Engineer: The target is the ferredoxin subunit of toluene 1,2-dioxygenase from Granulosicoccus, and the most distinctive residue of its site is a histidine that, in Rieske-type ferredoxins like this one, helps hold the iron-sulfur cluster. These are the two chains.

Target: MTTTINDINQAGNHRLVALDELKPGVPYRVLHEGTGILLCLVEGTVHAVHDTCTHEDISLSLGVLCEHRLRCPLHGSQFDIRTGKVLDEPAEADLPVFDVSIVDGWVCI

Starting binder, a 94-residue minibinder: QHFPNQDLFEVMKRPIEKVRRENGLSDKNVHSLRKQGLKKLQKVDRQDLINSPLIVPATVTTKSGKTLEFEFVFYAEEISPGVYELKVRLRRIQ

Predicted structure:
Amino acid sequence: MTTTINDINQAGNHRLVALDELKPGVPYRVLHEGTGILLCLVEGTVHAVHDTCTHEDISLSLGVLCEHRLRCPLHGSQFDIRTGKVLDEPAEADLPVFDVSIVDGWVCI
Amino acid sequence: QHFPNQDLFEVMKRPIEKVRRENGLSDKNVHSLRKQGLKKLQKVDRQDLINSPLIVPATVTTKSGKTLEFEFVFYAEEISPGVYELKVRLRRIQ
């Protein structure tokens, strides 16, 4: 598994979830310091975005993930989970993204 | 027990459009119904749906100020051994 340079230089000590709990293509919600973080395992890489849709206060953990596109269950807007970029209306703002790393089989922040 | 990845926006679309047509609901009403259903569903472990449906009351207010009451039923349906789909029914109750 390839770890990014940021993961190596910023290897967090806080374990969010064991990597083997993540299913490819299935969003996984965790809480970290009161913030909902959505973990998405796609093509061997774990992406982390804010769990709440920018348009409405709805968890994206109920969303469907097709490759790197995450669709909000409320209004159907899609986001690119690699960058957080909003891809279509009615959402207008990007999702915050988080840096995570994989250390000893755990997704860490 | 396994739930396939489902597009809940699409799963909820047909039940909501049915009540929209039957009751003349606005886009704002439809959005509100979907949000009320999802706010409760996001708090439930889908494995629990295998044994007990989730019943969610929902309300909208018409332009005339009348309150309409609806009920979501979220439930699991076994589509093959050990594989379940989330299903949704929605009906007006008042």

Engineer: That histidine is the target's His75. What surrounds it, and how does the starting binder meet it?

Analyst: His75 sits in a loop beside the target's Pro73 and Leu74, with Arg71 on one side and the acidic pair Glu56 and Asp57 nearby. In the model, the binder covers this area with a loop and its first two helices, and its Phe9 packs against His75. Every structure here, and every rise, fall or standstill in ranking, is computed, not measured; whether any of these designs binds is unknown.

Engineer: The first trial makes three changes to the binder: N5Q in the loop, M12L in helix 1 and Q42G in helix 2. How does it fare?

Analyst: It ranks better than the starting design and becomes the parent sequence. The binder's Asn5 had hydrogen-bonded to the backbone of the target's Gly25 and packed on Val64; Gln5 packs on Val26 instead. Gln42 had bonded to the backbone of Ser59 and packed on Ser59 and Leu62, while Gly42 only grazes Leu62. Residue 12 has no steady contact either way. Since contacts are mostly lost, they don't explain the gain.

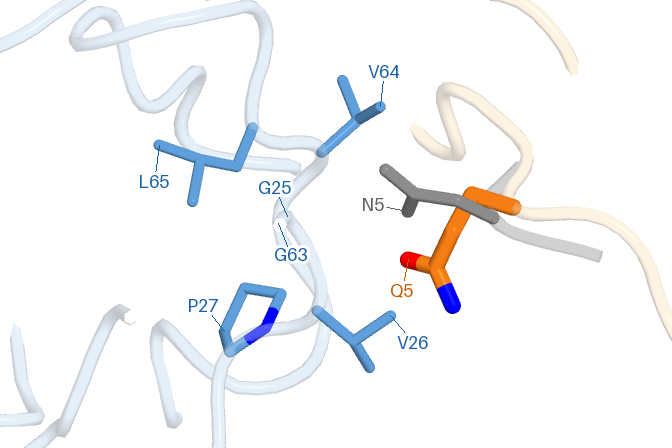
N5Q in the binder, old side chain gray and new one orange, with target residues including Gly25, Val26 and Val64 in blue. Here and below, any dashes link polar atoms that lie close in one sampled model; the text counts only contacts that most of the models share.

Engineer: Next, F9T in helix 1, with R34W and K39H in helix 2.

Analyst: Predicted affinity falls steeply, so the parent sequence stays. In the parent, the binder's Phe9 packs on the target's Arg71, Pro73, Leu74, His75 and Gly76, Arg34 packs on Leu74, and Lys39 pairs its charge with Asp57 and lies against Ile58. The model finds no trustworthy placement for the variant, so its new contacts can't be read. Threonine is much smaller than phenylalanine and not aromatic, which may matter, but three changes share the result.

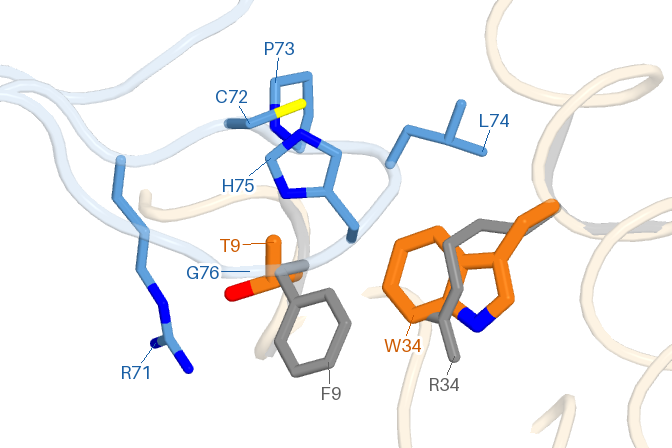
F9T and R34W laid onto the earlier design's pose, near the target's Arg71, Pro73, Leu74 and His75.

Engineer: What if the same three positions take F9L, R34I and K39E?

Analyst: This also ranks far worse, and the parent sequence is kept. Again no reliable pose emerges. Leucine is greasy but lacks the aromatic ring, and K39E puts a negative charge where the parent's lysine faced the target's negative Asp57. Repulsion there is a plausible contributor, though the trial can't separate it from the other two changes.

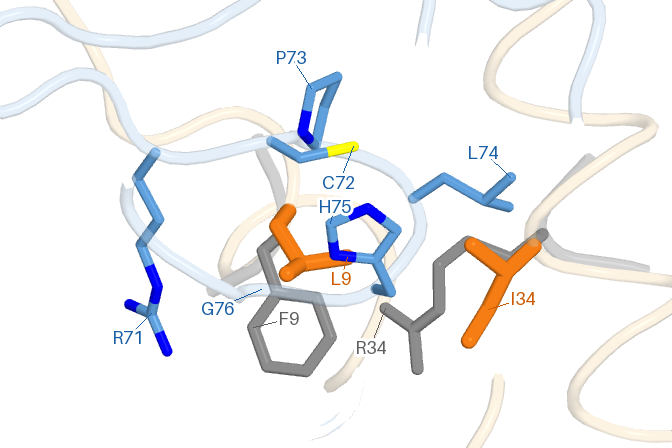
F9L and R34I laid onto the earlier design's pose, near the target's Arg71, Pro73, Leu74 and His75.

Engineer: The following trial keeps an aromatic at position 9: F9W, with Q5N in the loop and E10D in helix 1.

Analyst: Predicted affinity drops sharply, and the parent sequence doesn't change. Before the changes, the binder's Gln5 packs on the target's Val26 and Glu10 forms a salt bridge with Arg71; afterwards the model commits to no binding pose. Tryptophan is larger than phenylalanine and may not fit the same space, while aspartate keeps the charge of glutamate on a shorter side chain. Which change does the harm is unresolved.

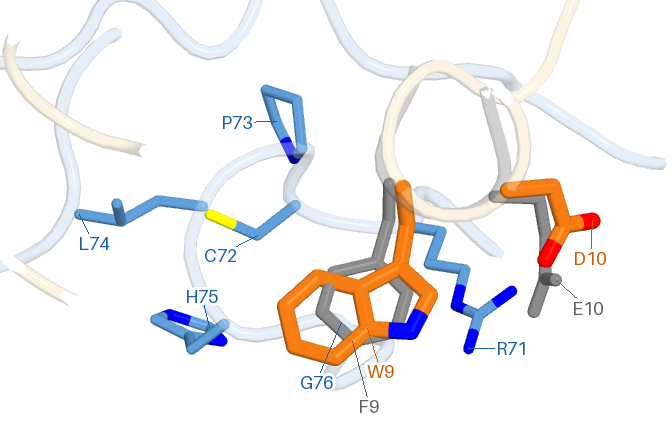
F9W and E10D laid onto the earlier design's pose, near the target's Arg71, Pro73, Leu74 and His75.

Engineer: Now G42E in helix 2, together with F72W and A76G in strand 2.

Analyst: It ranks better, and all three changes enter the parent sequence. Where Gly42 merely brushed the target's Leu62, the binder's Glu42 packs on Ser59 and Leu62, its side chain hydrogen-bonds to the backbone of Ser59, and its own backbone bonds to Arg29. Nearby, His31 packs on Glu56 and Leu41 on Leu62, though Lys35 no longer packs on Ile58. A likely reason is that glutamate supplies a polar side chain where glycine has none. The strand residues have no steady target contact, so their share is unknown.

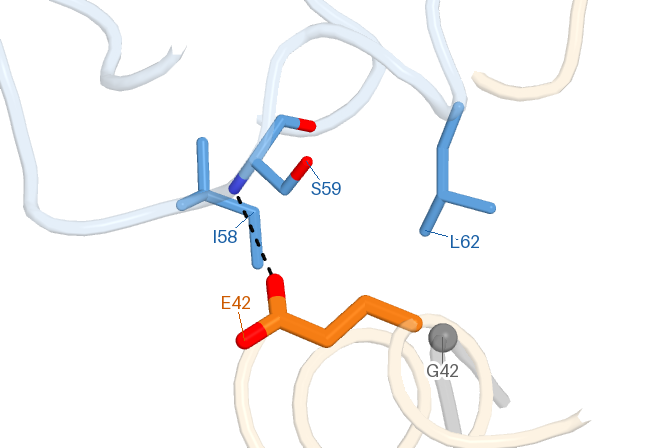
G42E in the binder, with the target's Ile58, Ser59 and Leu62.

Engineer: Two helix 2 positions change next: K39Q and E42D.

Analyst: The ranking holds level, so the parent sequence is retained. The binder's Lys39 had a salt bridge to the target's Asp57, a hydrogen bond to that residue's backbone and packing on Ile58; Gln39 only skims both residues. Asp42, meanwhile, forms a salt bridge with Arg29, bonds to Ser61 and still packs on Leu62. The new charge pair may offset the lost one, but the trial doesn't test them apart.

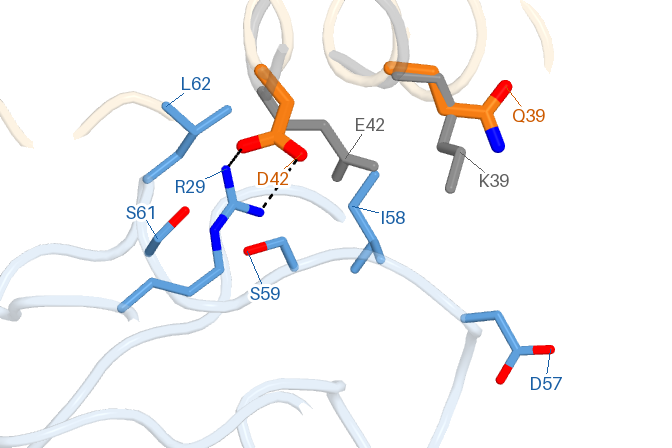
K39Q and E42D in the binder, with target residues including Arg29, Asp57, Ile58 and Ser61.

Engineer: How about L8I in helix 1, with R34A and K35R in helix 2?

Analyst: Predicted affinity is essentially unchanged, and the parent sequence stands. Ile8 shifts its packing from the target's Leu62 to Pro73. Ala34 has little left of Arg34's contact with Leu74. Arg35 keeps Lys35's salt bridge with Glu56 but not its packing on Leu74, and Lys39 loses its salt bridge with Asp57. These swaps mostly preserve character, greasy for greasy and positive for positive, which probably helps the set to be tolerated.

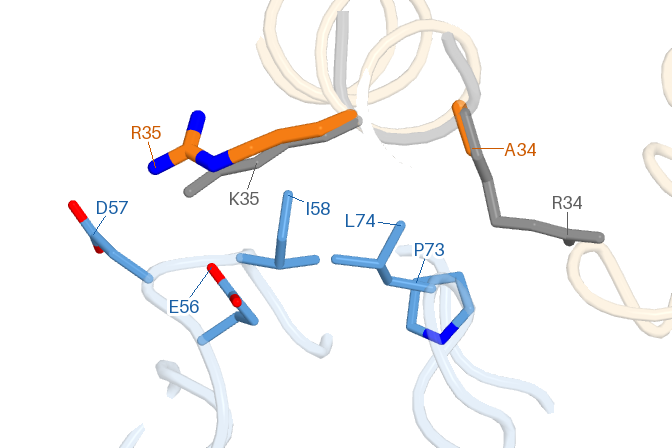
R34A and K35R in the binder, with the target's Glu56, Asp57, Ile58, Pro73 and Leu74.

Engineer: Then V11L in helix 1, with L38F and E42A in helix 2.

Analyst: It ranks far worse, leaving the parent sequence in place. The binder's Phe38 still packs on the same target residues as Leu38: Ile58, Leu62, Pro73 and Leu74. Ala42, however, loses the bonds to Arg29 and Ser59 and just touches Leu62. Further off, Gln5 leaves Val26, Phe9 leaves Leu74 and Glu10 loses its salt bridge with Arg71. Alanine can't replace glutamate's polar contacts, but the bulkier Phe38 may also disturb the fit. Residue 11 has no steady contact before or after.

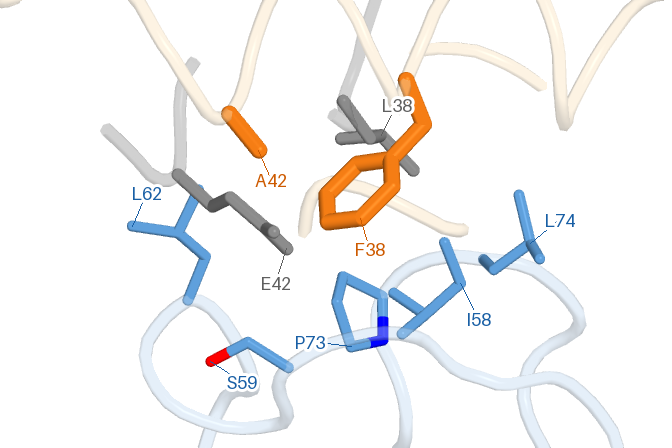
L38F and E42A in the binder, with the target's Ile58, Ser59, Leu62, Pro73 and Leu74.

Engineer: The next pair is D7F in the loop and L41W in helix 2.

Analyst: Predicted affinity falls by a wide margin, and neither change is kept. In the parent, the binder's Asp7 forms a salt bridge with the target's Arg71 and packs on Val64, while Leu41 packs on Leu62. The variant has no dependable pose. Phenylalanine carries no charge to pair with Arg71, a reasonable suspect, but the much larger Trp41 could be equally at fault.

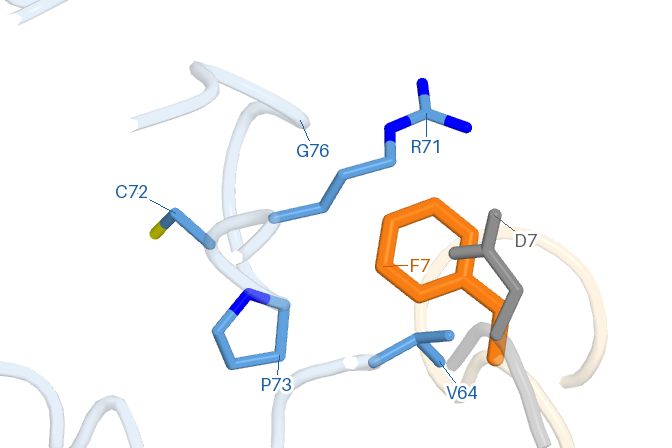
D7F in the binder, with target residues including Val64, Arg71 and Pro73.

Engineer: D7M comes next, joined by R34E and L38G in helix 2.

Analyst: This ranks far worse, and the parent sequence carries on. Methionine, like phenylalanine, can't form Asp7's salt bridge with the target's Arg71, and glycine removes the side chain that Leu38 packs on Ile58, Leu62, Pro73 and Leu74. Either loss could weaken the interface. With no believable pose for the variant, the blame can't be divided.

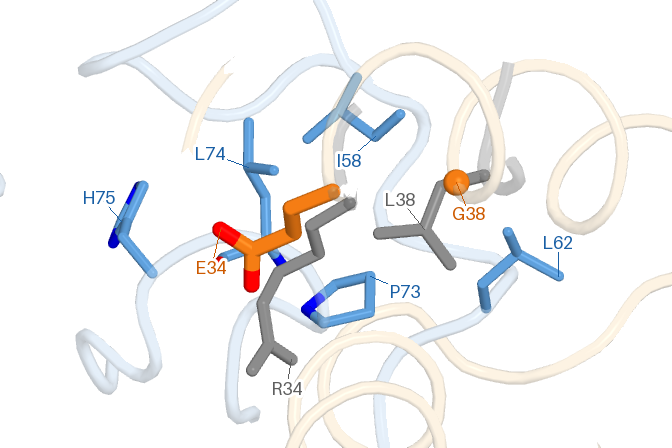
R34E and L38G laid onto the earlier design's pose, near target residues including Ile58, Leu62, Pro73 and Leu74.

Engineer: And H31I with R34I in helix 2, plus R46V in helix 3?

Analyst: Predicted affinity falls heavily, so the parent sequence is untouched. The binder's His31 hydrogen-bonds to the target's Glu56 and packs on Glu56 and Leu74; Ile31 packs on Ile58 instead. Ile34 has no steady contact, Val46 loses Arg46's faint touch on Leu62, and Gln5 leaves Val26. Isoleucine has no polar group to offer Glu56, which may count against it, though R34I and R46V came along too.

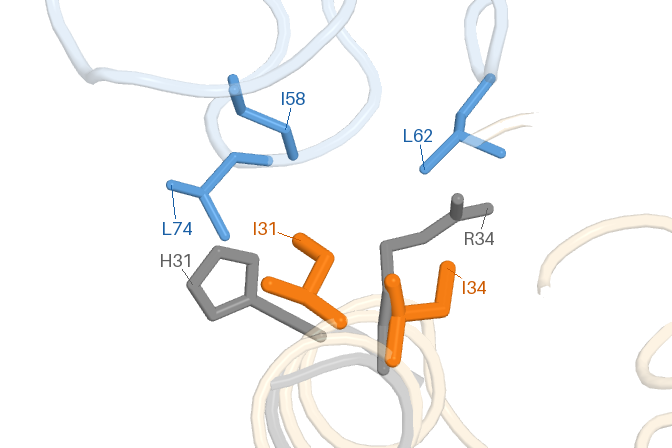
H31I and R34I, the old binder laid onto the new pose, with the target's Ile58, Leu62 and Leu74.

Engineer: Two helix 1 changes follow, R14K and I16A. Neither residue touches the target in the parent.

Analyst: The trial ranks better, and both changes join the parent sequence. The new Lys14 and Ala16 don't touch the target either, and the only contact change noted is a loss: the binder's Arg34 no longer packs on the target's Leu74. The contacts give no reason for the improvement.

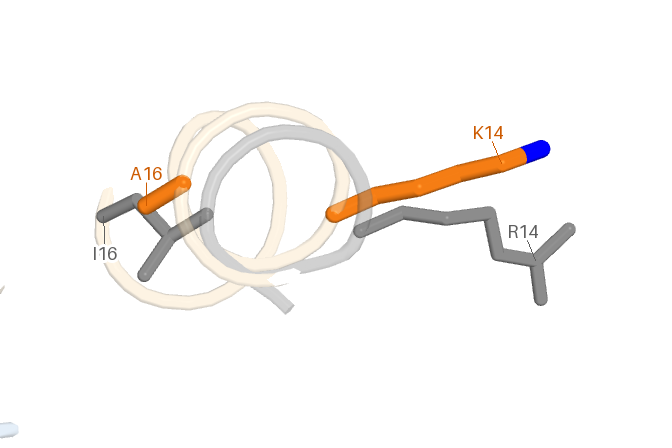
R14K and I16A in the binder, with no target residue close enough to be drawn.

Engineer: With those in place, what do Q5N, R34G and L38E do?

Analyst: They rank far worse, and the parent sequence remains. The model can't place this variant with confidence. In the parent, the binder's Arg34 only grazes the target's Pro73 and Leu74, whereas Leu38 packs firmly among Ile58, Leu62, Pro73 and Leu74. A charged glutamate suits such greasy surroundings poorly, so L38E is a fair suspect, but Q5N also removes a residue that packs on Val26.

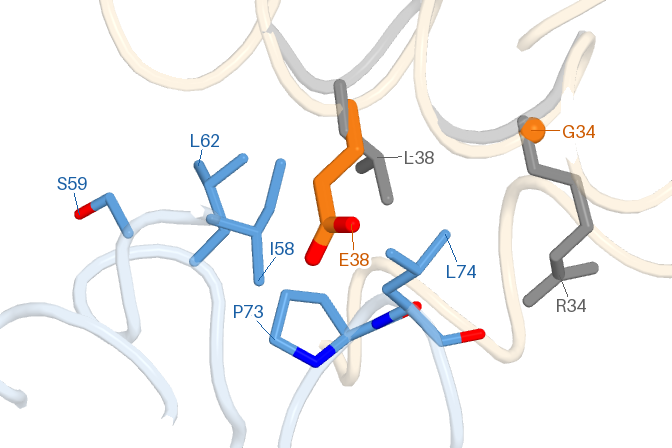
R34G and L38E laid onto the earlier design's pose, near the target's Ile58, Ser59, Leu62, Pro73 and Leu74.

Engineer: F9T returns, this time with K43Y in helix 2.

Analyst: Predicted affinity again falls far, and the parent sequence holds. Here the pose can be read. The binder's Thr9 hydrogen-bonds to the backbone of the target's Cys72 and Pro73, and a backbone-to-backbone bond with Pro73 forms as well, but Phe9's broad packing is gone. Asp7 leaves Val64 and Glu10 loses Arg71, while Arg34 regains Leu74. Lys43 had no steady contact, and Tyr43 barely reaches Arg29. The new polar bonds seem a poor substitute for aromatic bulk, though K43Y isn't ruled out.

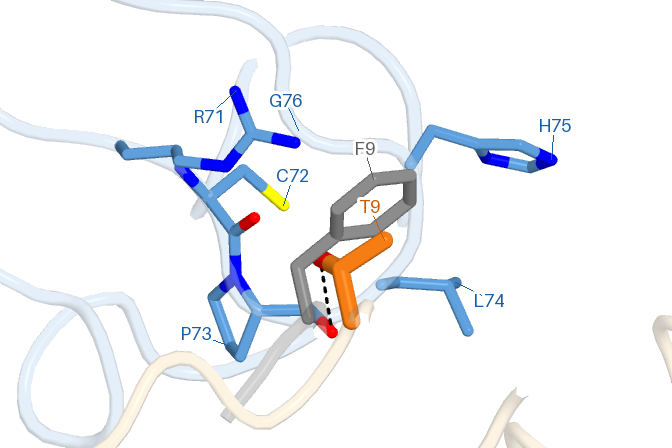
F9T in the binder, with target residues including Arg71, Cys72, Pro73 and His75.

Engineer: F9L is also revisited, with K39D in helix 2 and R46N in helix 3.

Analyst: It ranks far worse, and nothing is adopted. As before, no convincing pose appears. Leucine gives up the ring that packs around the target's His75, and K39D sets a negative charge near the negative Asp57. Both are plausible causes; Arg46 only skims Leu62 in the parent.

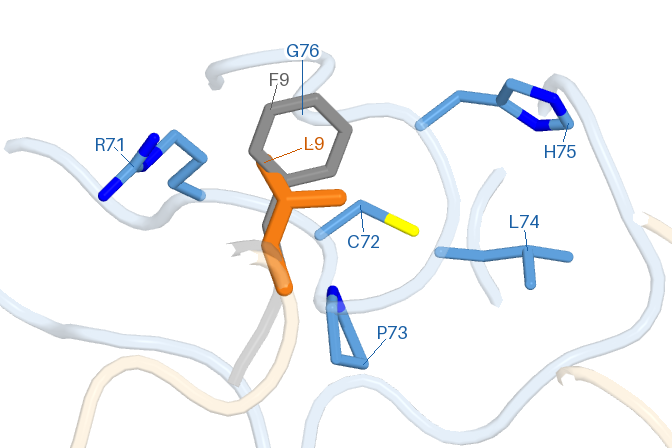
F9L in the binder, with target residues including Arg71, Pro73, Leu74 and His75.

Engineer: What about N29D in helix 2 and L68F in strand 2?

Analyst: The ranking barely moves, and the parent sequence is kept. Neither binder residue has a steady target contact before or after, which fits the flat result.

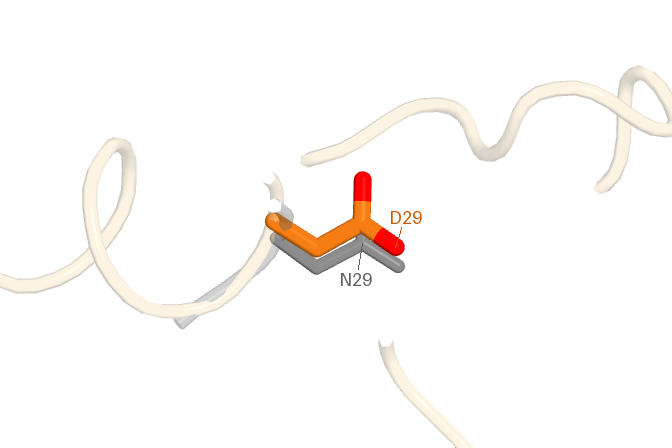
N29D in the binder, with no target residue close enough to be drawn.

Engineer: Next, L8T in helix 1 with L38F in helix 2.

Analyst: Predicted affinity plunges, and the parent sequence stays. The binder's Leu8 packs on the target's Leu62, near Leu38's own cluster of contacts. Threonine is smaller and more polar, and phenylalanine is bulkier, so either could upset this greasy patch. The variant has no secure pose to settle it.

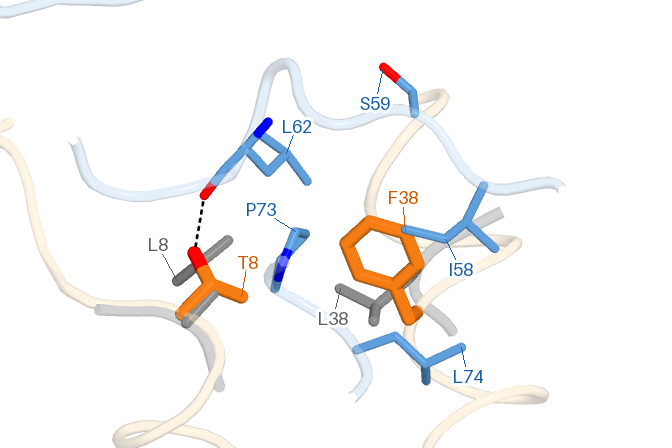
L8T and L38F in the binder, with the target's Ile58, Ser59, Leu62, Pro73 and Leu74.

Engineer: Then E10H in helix 1 and L41Q in helix 2.

Analyst: This ranks far worse, and both changes are dropped. The binder's His10 only brushes the target's Arg71, losing Glu10's salt bridge, and Gln41 has just a glancing contact with Leu62 where Leu41 packed. Losing a negative charge beside an arginine and a greasy side chain beside a leucine may both hurt; their shares are unknown.

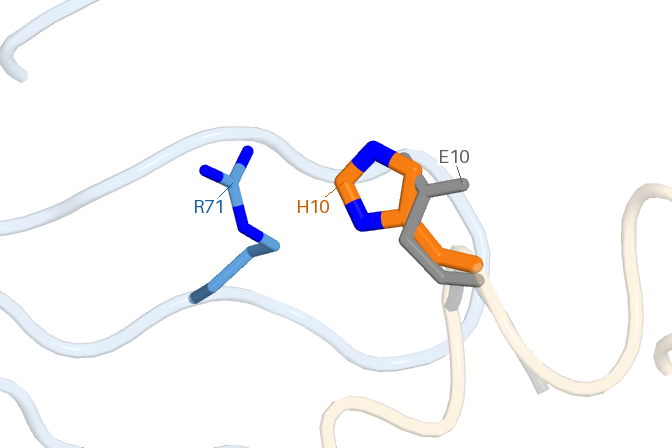
E10H in the binder, with the target's Arg71.

Engineer: And Q5S in the loop with E42D in helix 2?

Analyst: Predicted affinity stays about level, so the parent sequence doesn't change. The binder's Ser5 lightly touches the target's Gly25, Val26 and Val64 in place of Gln5's packing on Val26. Asp42 keeps the backbone bond to Arg29, adds a salt bridge to it, bonds to Ser61 and packs on Leu62, while Leu38 loses Ile58. Keeping the acid near Arg29 probably helps offset the losses.

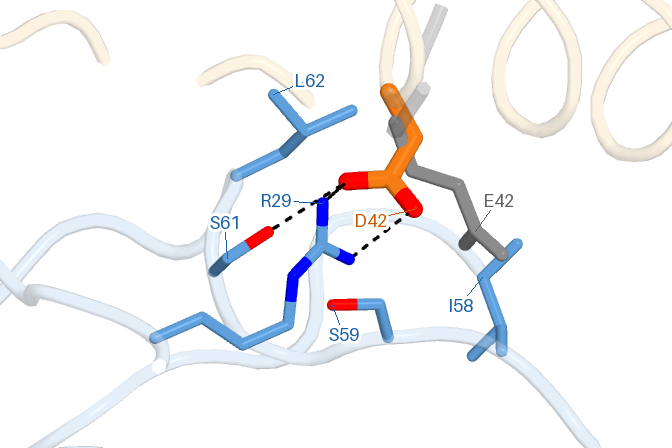
E42D in the binder, with the target's Arg29, Ile58, Ser59, Ser61 and Leu62.

Engineer: Which design is best overall, and how does it compare with the start?

Analyst: It is the parent sequence set by R14K and I16A, and it ranks far better than the starting design. It differs by N5Q, M12L, R14K, I16A, Q42E, F72W and A76G, and only residues 5 and 42 of these touch the target in its model.

Final binder: QHFPQQDLFEVLKKPAEKVRRENGLSDKNVHSLRKQGLKKLEKVDRQDLINSPLIVPATVTTKSGKTLEFEWVFYGEEISPGVYELKVRLRRIQ

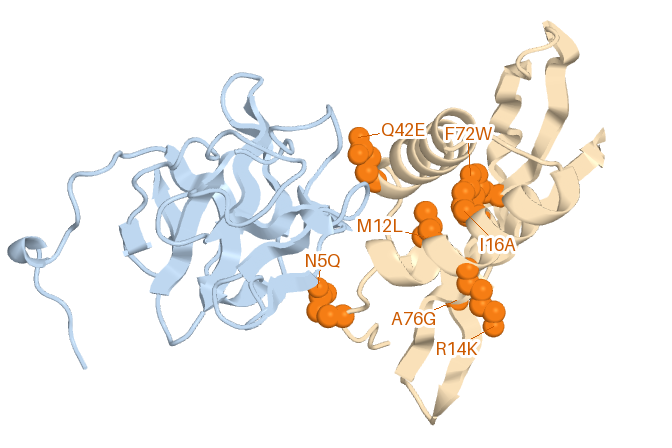
The whole final complex, target pale blue and binder pale orange, with side chains that differ from the start as orange spheres.

Engineer: What does this target want from a binder?

Analyst: The predictions favor a phenylalanine at binder position 9, packed around the target's Arg71, Pro73, Leu74, His75 and Gly76. Threonine, leucine and tryptophan there all coincide with large falls, always alongside other changes. They also favor leucine at 38, in the greasy patch of Ile58, Leu62, Pro73 and Leu74; phenylalanine, glycine and glutamate fare badly in company. Greasy residues suit 8 and 41 against Leu62: isoleucine is tolerated at 8, while threonine at 8 and tryptophan or glutamine at 41 appear only in trials that fall.

Charge matters around that core. Acids at 7 and 10 face the target's Arg71, and every trial that replaces Asp7 with a greasy residue, or Glu10 with histidine or even aspartate, drops sharply. At 42, an acid near Arg29 and Ser59 looks useful, with aspartate about as good as glutamate. Opposite the target's acidic Glu56 and Asp57, a positive residue suits 35, histidine suits 31, and lysine suits 39, where glutamine passes alongside E42D but acids are best avoided.

Positions 5 and 34 look more forgiving, since serine at 5 and alanine at 34 each sit in trials that hold level. Some gains came with residues that never touch the target, so contacts alone don't account for the whole ranking.